The target is a sucrose phosphatase-like domain-containing protein from Verrucomicrobiae.

Target sequence: MNLAFDIDDTITAKPDLFAGLSSALGVKKVLIVSSRGNSEESRRLTLAELENYGIRHSGLYLLEDGQEARNRCPHLDLNWYKKYLWQKVEICQREKIDVVFEDDEKVIALFHRFAPEILVMQVRQGRGDRP

Starting minibinder sequence: MPRRRLSRRERRAAIRRMILDFVEGYVRRRPLVSEKDLAEIIERIKRRHGVDDLPDAVYFLGFKVVRRMRPGETPEEAVERVLAEQ

The two are predicted to dock like this:
Amino acid sequence: MNLAFDIDDTITAKPDLFAGLSSALGVKKVLIVSSRGNSEESRRLTLAELENYGIRHSGLYLLEDGQEARNRCPHLDLNWYKKYLWQKVEICQREKIDVVFEDDEKVIALFHRFAPEILVMQVRQGRGDRP
Amino acid sequence: MPRRRLSRRERRAAIRRMILDFVEGYVRRRPLVSEKDLAEIIERIKRRHGVDDLPDAVYFLGFKVVRRMRPGETPEEAVERVLAEQ
Repeated sequence: MNLAFDIDDTITAKPDLFAGLSSALGVKKVLIVSSRGNSEESRRLTLAELENYGIRHSGLYLLEDGQEARNRCPHLDLNWYKKYLWQKVEICQREKIDVVFEDDEKVIALFHRFAPEILVMQVRQGRGDRP
Repeated sequence: MPRRRLSRRERRAAIRRMILDFVEGYVRRRPLVSEKDLAEIIERIKRRHGVDDLPDAVYFLGFKVVRRMRPGETPEEAVERVLAEQ
């Protein structure tokens, strides 16, 4: 089984859970897919954070923010920001991900629309005070 | 209701201001800009400038400026320099 994890408000919300999942029996590949900045410093700090949480992973994808990345998205009805987020869908499809864990409703909607074959597990924030 | 059409000069100035707001928001949050941080930057620009969506140029050039920003350079200096290369 191939898994993909978001970081912010996913791994960071329940780090022990995702550490356990990353090493669970039957898990073959774990990719970390995030819209954190893709600078060298951001990558270094992010890898250190994943190590500190004990996340066993096969690789880290940080989204590309250039015009070339936008041009790869075939969905002309999406605005630039949604085309940027759609990269998560493209990566997960290309890498043969079975299950993705995500908190962001915009990203979840992109998976439901463009990758219905991928099971999306929404991480709820557990706050009851939203209007 | 029809709005006054912006001149070419006014449109360029508005886009430049949005790019600057993007760069300032992003740089303030480096090195770890989360998905929530990016969304907040975008929504603040939309509110400030009264737009429903940012022009593509704001995203493209905003990220380009952030990538090419030099040590010690202010956001204003970086925007001016990078845009002059376009």

All structures and binding outcomes here are computed, and none has been measured.

## Variant 1

The binder is modified through L32→M + D53→G + F63→L, and its predicted affinity falls sharply. In the starting design, which serves as the first baseline, L32 rests against target R36 and S42, D53 hydrogen-bonds to target N79, and F63 lies against target D65 and W80. The variant cannot be placed reliably on the target. Removing a polar side chain and an aromatic ring could each be costly, but the effects cannot be separated.

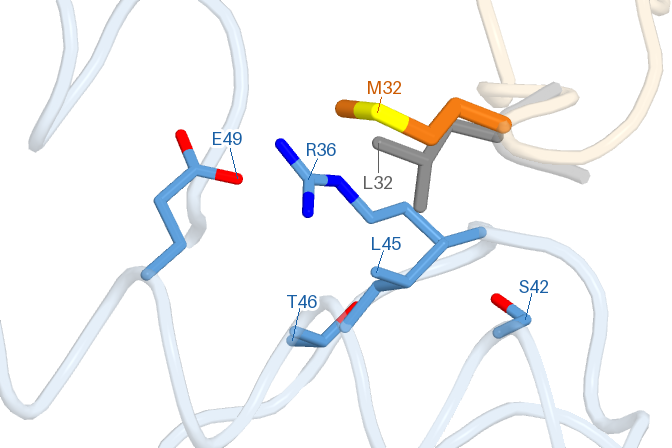
L32→M laid onto the baseline pose near target R36 and S42, with the old side chain gray, the new one orange and target residues blue. Throughout, dashed lines are the polar contacts of just the one model drawn; the text counts only contacts that most of the models share.

## Variant 2

Binding is evaluated for E35→H, which is predicted to hurt it. Binder E35, in helix 2, forms a salt bridge with target K88 but lies close to the like charges of target D6, E102, D103 and D104. Histidine gives up both the negative charge and the bridge, and no dependable binding mode emerges. Its ring may fit this site poorly.

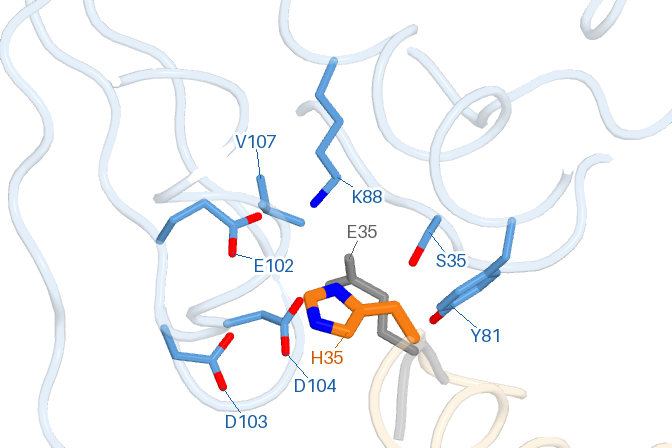
E35→H with target S35, K88, E102, D103 and D104.

## Variant 3

The binder bearing E35→S + E40→R + A57→E + Y59→W is predicted to engage the target more tightly than the baseline does, and it becomes the new baseline. Binder S35 gives up the bridge to target K88, escapes the acidic repulsion and hydrogen-bonds through its backbone to target D8. Next to it, binder K36 now touches target D9 and pairs with target D103.

In helix 3, W59 keeps the tyrosine's contacts with target W80 and Y81, while binder I42 loses touch with Y81. Positions 40 and 57 make no lasting contact before or after. A small neutral residue plausibly suits the acidic patch better than glutamate or histidine, although no mutation is isolated here.

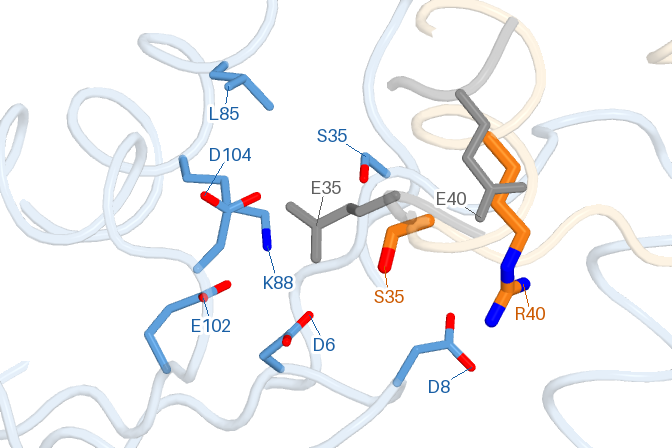
E35→S and E40→R, with target D6, D8, K88, E102 and D104.

## Variant 4

With L32→D + V33→A, predicted affinity drops steeply, and the model finds no convincing complex. Both positions lie in the loop before helix 2, where L32 meets target R36 and S42 and V33 makes a backbone hydrogen bond with target G37. Aspartate might pair with the arginine but cannot replace leucine's nonpolar surface. Alanine retains the backbone groups but may hold the loop less firmly.

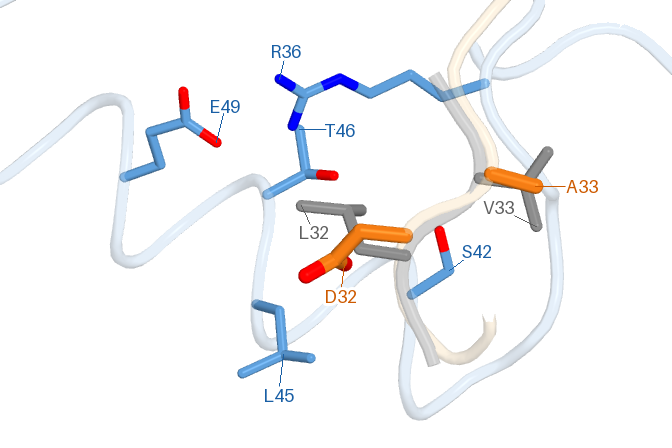
L32→D and V33→A laid onto the baseline pose, near target R36, S42 and L45.

## Variant 5

Evaluation of A14→L + S34→G + W59→P predicts a large loss of binding. Binder A14 has no persistent target contact, and S34 only grazes target D8 and R36, but W59 sits against the aromatic pair of target W80 and Y81. Proline removes that ring and tends to break helices, making it a likely contributor. The variant's placement is uncertain.

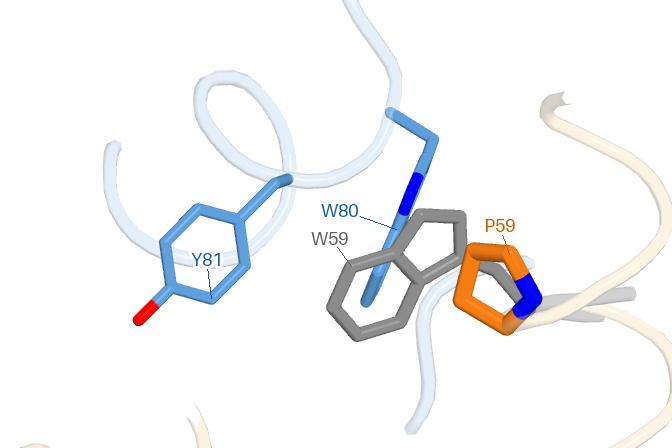
W59→P beside target W80 and Y81.

## Variant 6

The binder carrying V33→A + S34→G + L38→I + F60→E is expected to bind far less tightly than the baseline, and its docking is unresolved. The first two mutations trim the loop that bonds to target G37, while L38 only brushes target Y81. Binder F60 lies against target Q67, and glutamate would replace its flat surface with a negative charge near target D65. Any of these changes could contribute.

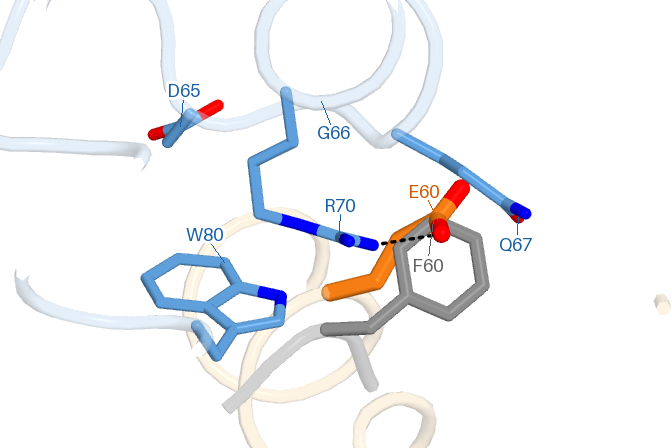
F60→E with target D65, Q67, R70 and W80.

## Variant 7

The mutations L32→I + K36→R + D56→L + R67→F greatly lower predicted affinity, leaving no trustworthy pose. In the baseline, binder D56 pairs with target R70 and binder R67 with target D65, and nonpolar replacements can form neither salt bridge. Arginine at 36 retains the charge facing target D9 and D103, and isoleucine reshapes the contact at 32. Lost charge pairing is a reasonable but unproven explanation.

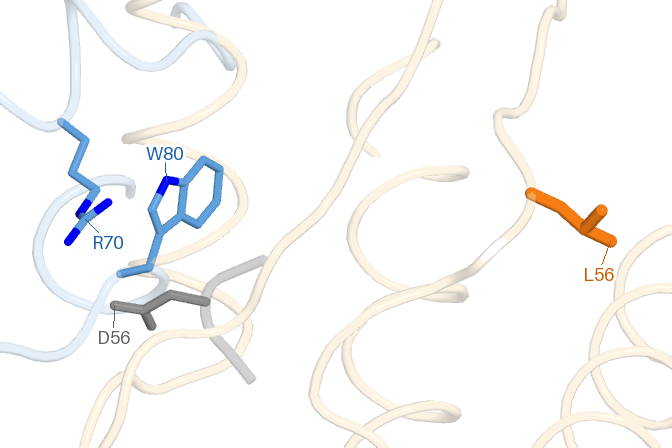
D56→L laid onto the baseline pose beside target R70 and W80.

## Variant 8

When binding is modelled for D53→E + V66→I, the pair helps, and both mutations enter the baseline. Binder D53, in the loop before helix 3, has only marginal contact with target N79 by this stage. Glutamate restores the hydrogen bond, probably through its longer reach, and binder I42 again meets target Y81. Position 66 stays off the interface, though an indirect contribution remains possible.

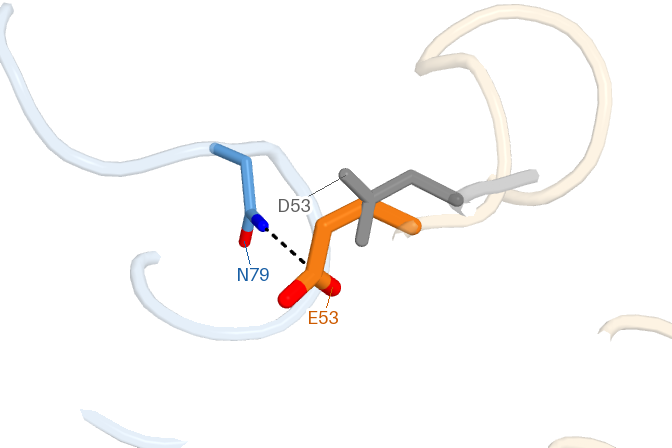
D53→E beside target N79.

## Variant 9

The binder bearing S34→G is predicted to hold the target less tightly than the baseline does. Serine and glycine alike only skim target D8 and R36, but the neighbors shift. Binder S35 gains contact with target D8 and a hydrogen bond to the target's own S35, while binder L32 loses target R36. Glycine may loosen the loop enough to outweigh those gains.

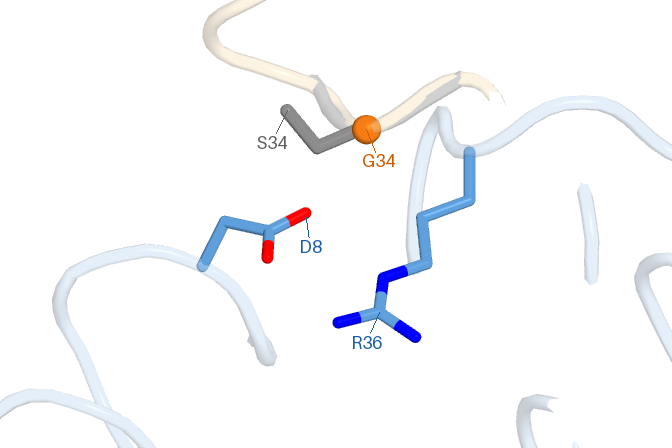
S34→G near target D8 and R36.

## Variant 10

The binder is altered through R68→E, and its predicted affinity holds about steady. Neither residue at this helix 3 position contacts the target consistently, which probably explains why charge reversal is tolerated. Binder I42 loses its contact with target Y81 at no evident cost. The baseline is unchanged.

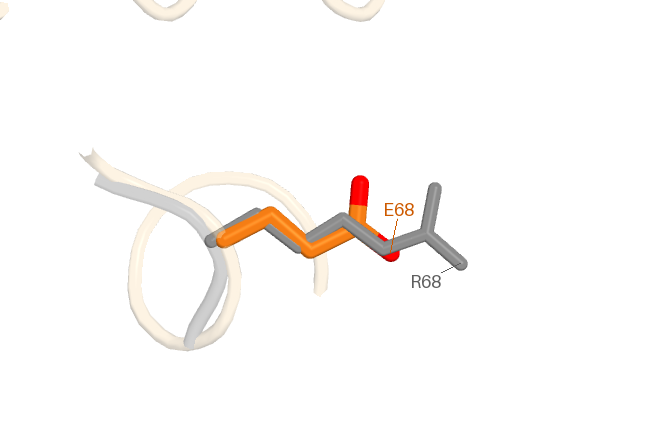
R68→E, with no target residue close enough to be drawn.

## Variant 11

Binding is assessed for E53→M, which is predicted to hurt it severely. Methionine is similar in length to glutamate but lacks the carboxylate that hydrogen-bonds to target N79, and the complex is no longer well defined. Because this mutation stands alone, it suggests that position 53 needs polar or acidic character as well as reach.

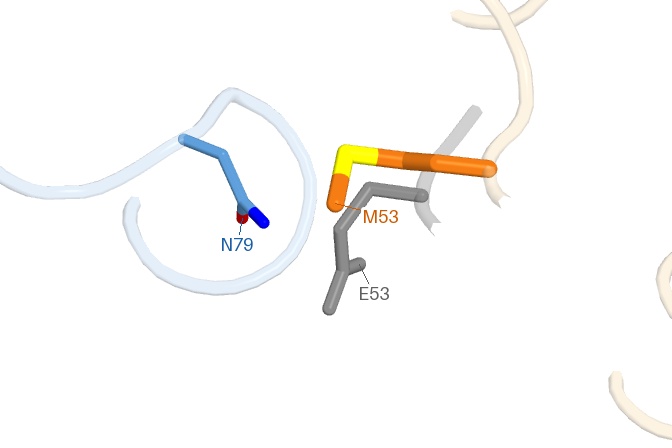
E53→M beside target N79.

## Variant 12

The binder with S34→G + E76→R is computed to engage the target much more weakly than the baseline does. Position 34 keeps its faint contact with target D8 and R36, and position 76, in helix 4, remains away from the interface. The loss exceeds that of S34→G alone, implying an added cost from E76→R in this combination, which the contacts do not explain.

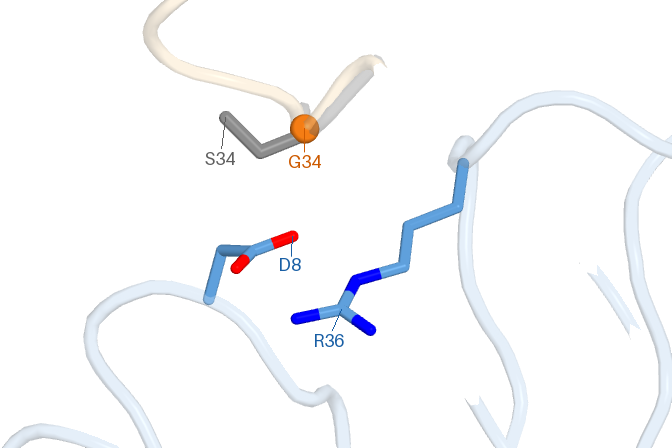
S34→G with target D8 and R36.

## Variant 13

On introducing P31→R + F63→Y, predicted affinity falls heavily, and no reliable arrangement is found. Binder P31 sits against target E41 and L45, and arginine, although complementary to E41, would remove the ring that stiffens the loop. Tyrosine adds a hydroxyl where F63 meets target D65 and W80, possibly crowding the site. Either mutation, or both, may be responsible.

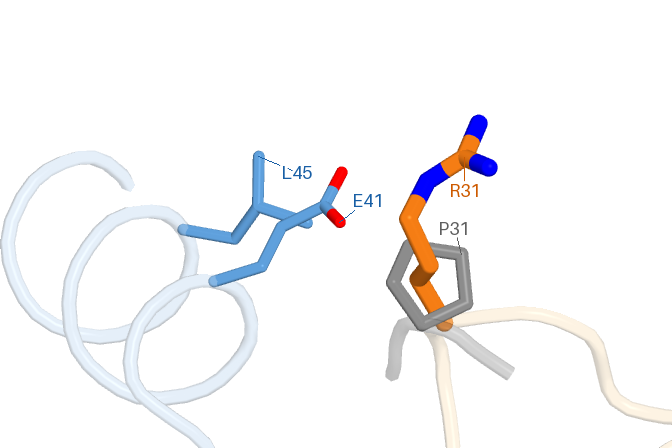
P31→R laid onto the baseline pose beside target E41 and L45.

## Variant 14

Evaluation of G25→A + R68→E + M69→L predicts improved binding, and all three are carried forward. None of these positions has a sustained target contact before or after, so the interface offers no direct explanation. R68→E was neutral alone, pointing to the other mutations or to the combination. Alanine favors helices more than glycine does and may steady helix 1.

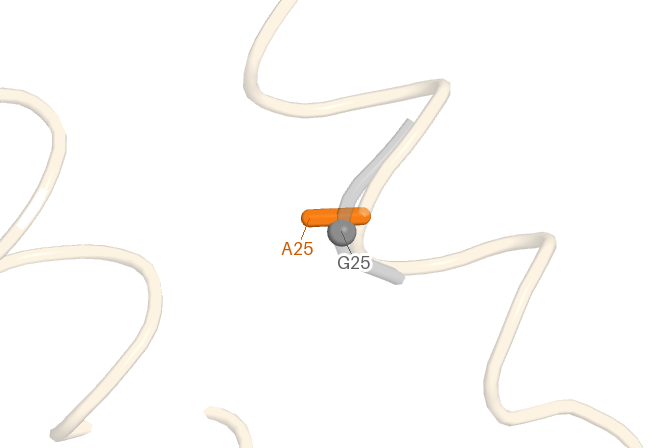
G25→A, with no target residue within drawing range.

## Variant 15

The binder bearing I42→T + D56→S + F63→M is predicted to bind far less tightly than the baseline, with no settled position on the target. Binder I42 touches target Y81, F63 touches target D65 and W80, and D56 both pairs with target R70 and hydrogen-bonds to the W80 backbone. The replacements remove nonpolar bulk, an aromatic ring and a charge together, probably weakening the grip around W80 and Y81.

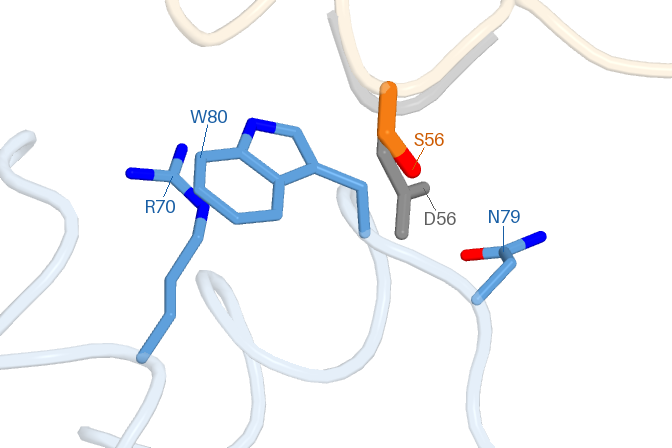
D56→S with target R70, N79 and W80.

## Variant 16

The binder is changed through L32→Y + S34→R + W59→F, and its modelled affinity declines markedly. Y32 keeps target R36, trades target S42 for L45 and hydrogen-bonds to target E49. R34 leans on target D8, and F59 retains target W80 and Y81. Binder K36 gains a salt bridge to target D9, and binder L38 meets target Y81.

However, the hydrogen bonds from binder V33 to target G37 and from binder S35 to target D8 disappear, as does the contact of K36 with D8. The bulkier loop residues may displace the loop at a cost that the new contacts do not repay.

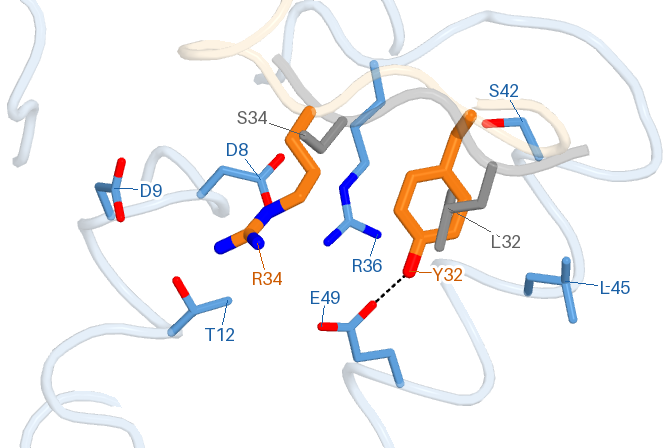
L32→Y and S34→R with target D8, R36, L45 and E49.

## Variant 17

Binding is evaluated for P31→R + S34→V + E53→Y + F60→H, which is predicted to weaken it greatly. The variant gives up the proline against target E41 and L45, the carboxylate bonded to target N79 and the phenyl ring on target Q67, and it adds a branched residue near target D8. No credible complex results. The outcome agrees with the earlier loss on replacing E53 but isolates no cause.

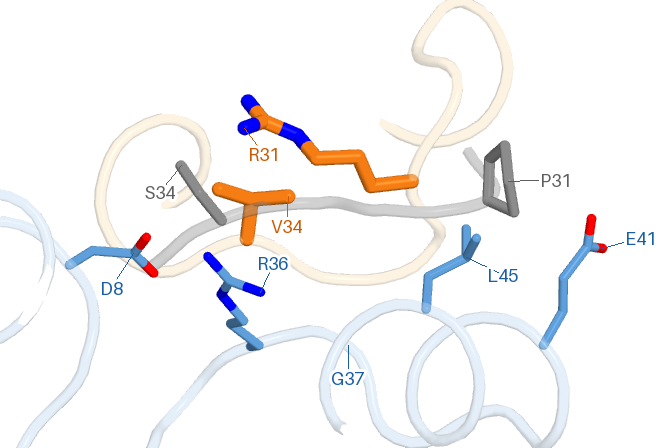
P31→R and S34→V laid onto the baseline pose near target D8, R36, E41 and L45.

## Variant 18

The binder bearing L54→P is predicted to engage the target more tightly than the baseline does, and the mutation is kept. Neither residue at 54 makes a lasting target contact. Binder D56 loses its hydrogen bond to the target W80 backbone, and binder W59 loses target Y81, so the contacts do not account for the gain. Proline may stiffen the loop between E53 and helix 3.

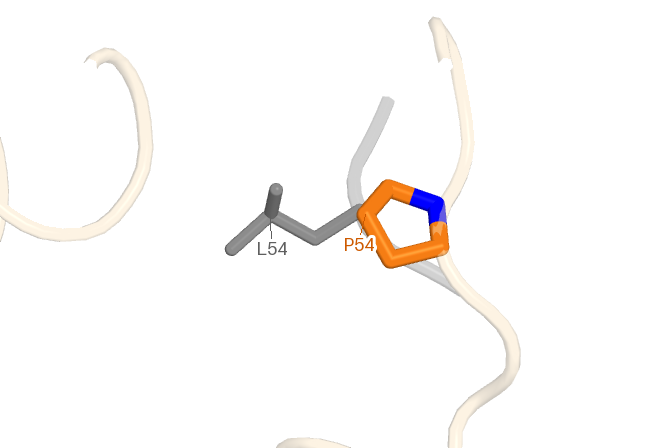
L54→P, with no target residue near enough to be shown.

## Variant 19

With K36→I + L38→A + A39→P, predicted affinity falls sharply, and the binding geometry becomes uncertain. Isoleucine cannot reproduce the salt bridge from K36 to target D103 and places a nonpolar group beside target D8 and D9. Alanine shortens the side chain that rests on target Y84. Proline at 39, where alanine scarcely reaches target Y81, may distort helix 2. The individual costs are unknown.

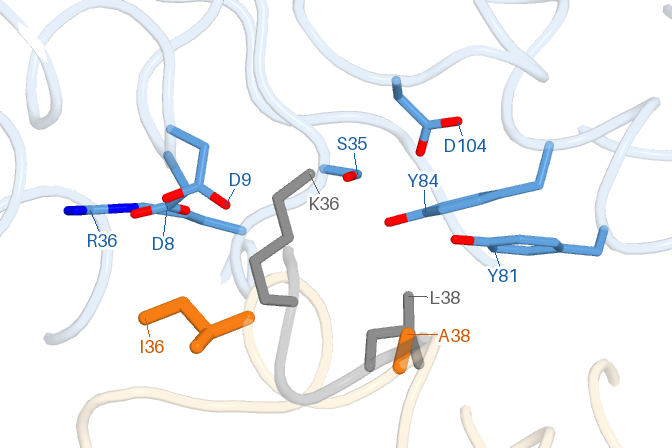
K36→I and L38→A laid onto the baseline pose near target D8, D9, Y81 and Y84.

## Final design and target preferences

The best design overall is variant 18, which has a confidently modelled interface and is predicted to bind far better than the start. It carries G25→A + E35→S + E40→R + D53→E + L54→P + A57→E + Y59→W + V66→I + R68→E + M69→L.

Final sequence: MPRRRLSRRERRAAIRRMILDFVEAYVRRRPLVSSKDLARIIERIKRRHGVDEPPDEVWFLGFKVIRELRPGETPEEAVERVLAEQ

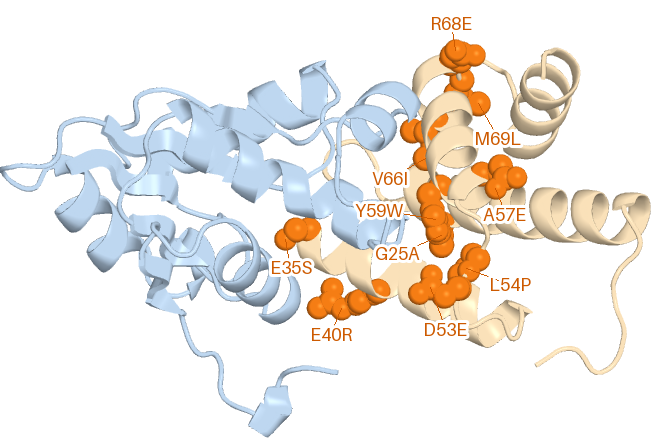
The whole final complex, with the target pale blue, the binder pale orange and side chains that differ from the start as orange spheres.

The predictions favor a binder loop with P31 against target E41 and L45, L32 against target R36 and S42, and the V33 backbone bonded to target G37, with serine rather than glycine at 34. At the target's acidic patch, they favor a small polar S35 bonded to D8 and a positive K36 paired with D103.

The target's aromatic residues are best met by nonpolar side chains, with binder L38 on Y84, I42 on Y81, and W59 and F63 on W80, while binder F60 covers target Q67. Around them, binder E53 bonds to target N79, D56 pairs with target R70, and R67 pairs with target D65. Proline at 54 helps without steady contact. Apart from positions 34, 35, 53 and 54, these preferences rest on modelled contacts and combined mutations.

The predictions disfavor histidine at 35, glycine at 34 and methionine at 53. Less certainly, they argue against bulky replacements at 32 and 34, proline at helical positions 39 and 59, and loss of the salt bridges or aromatic rings that face the target.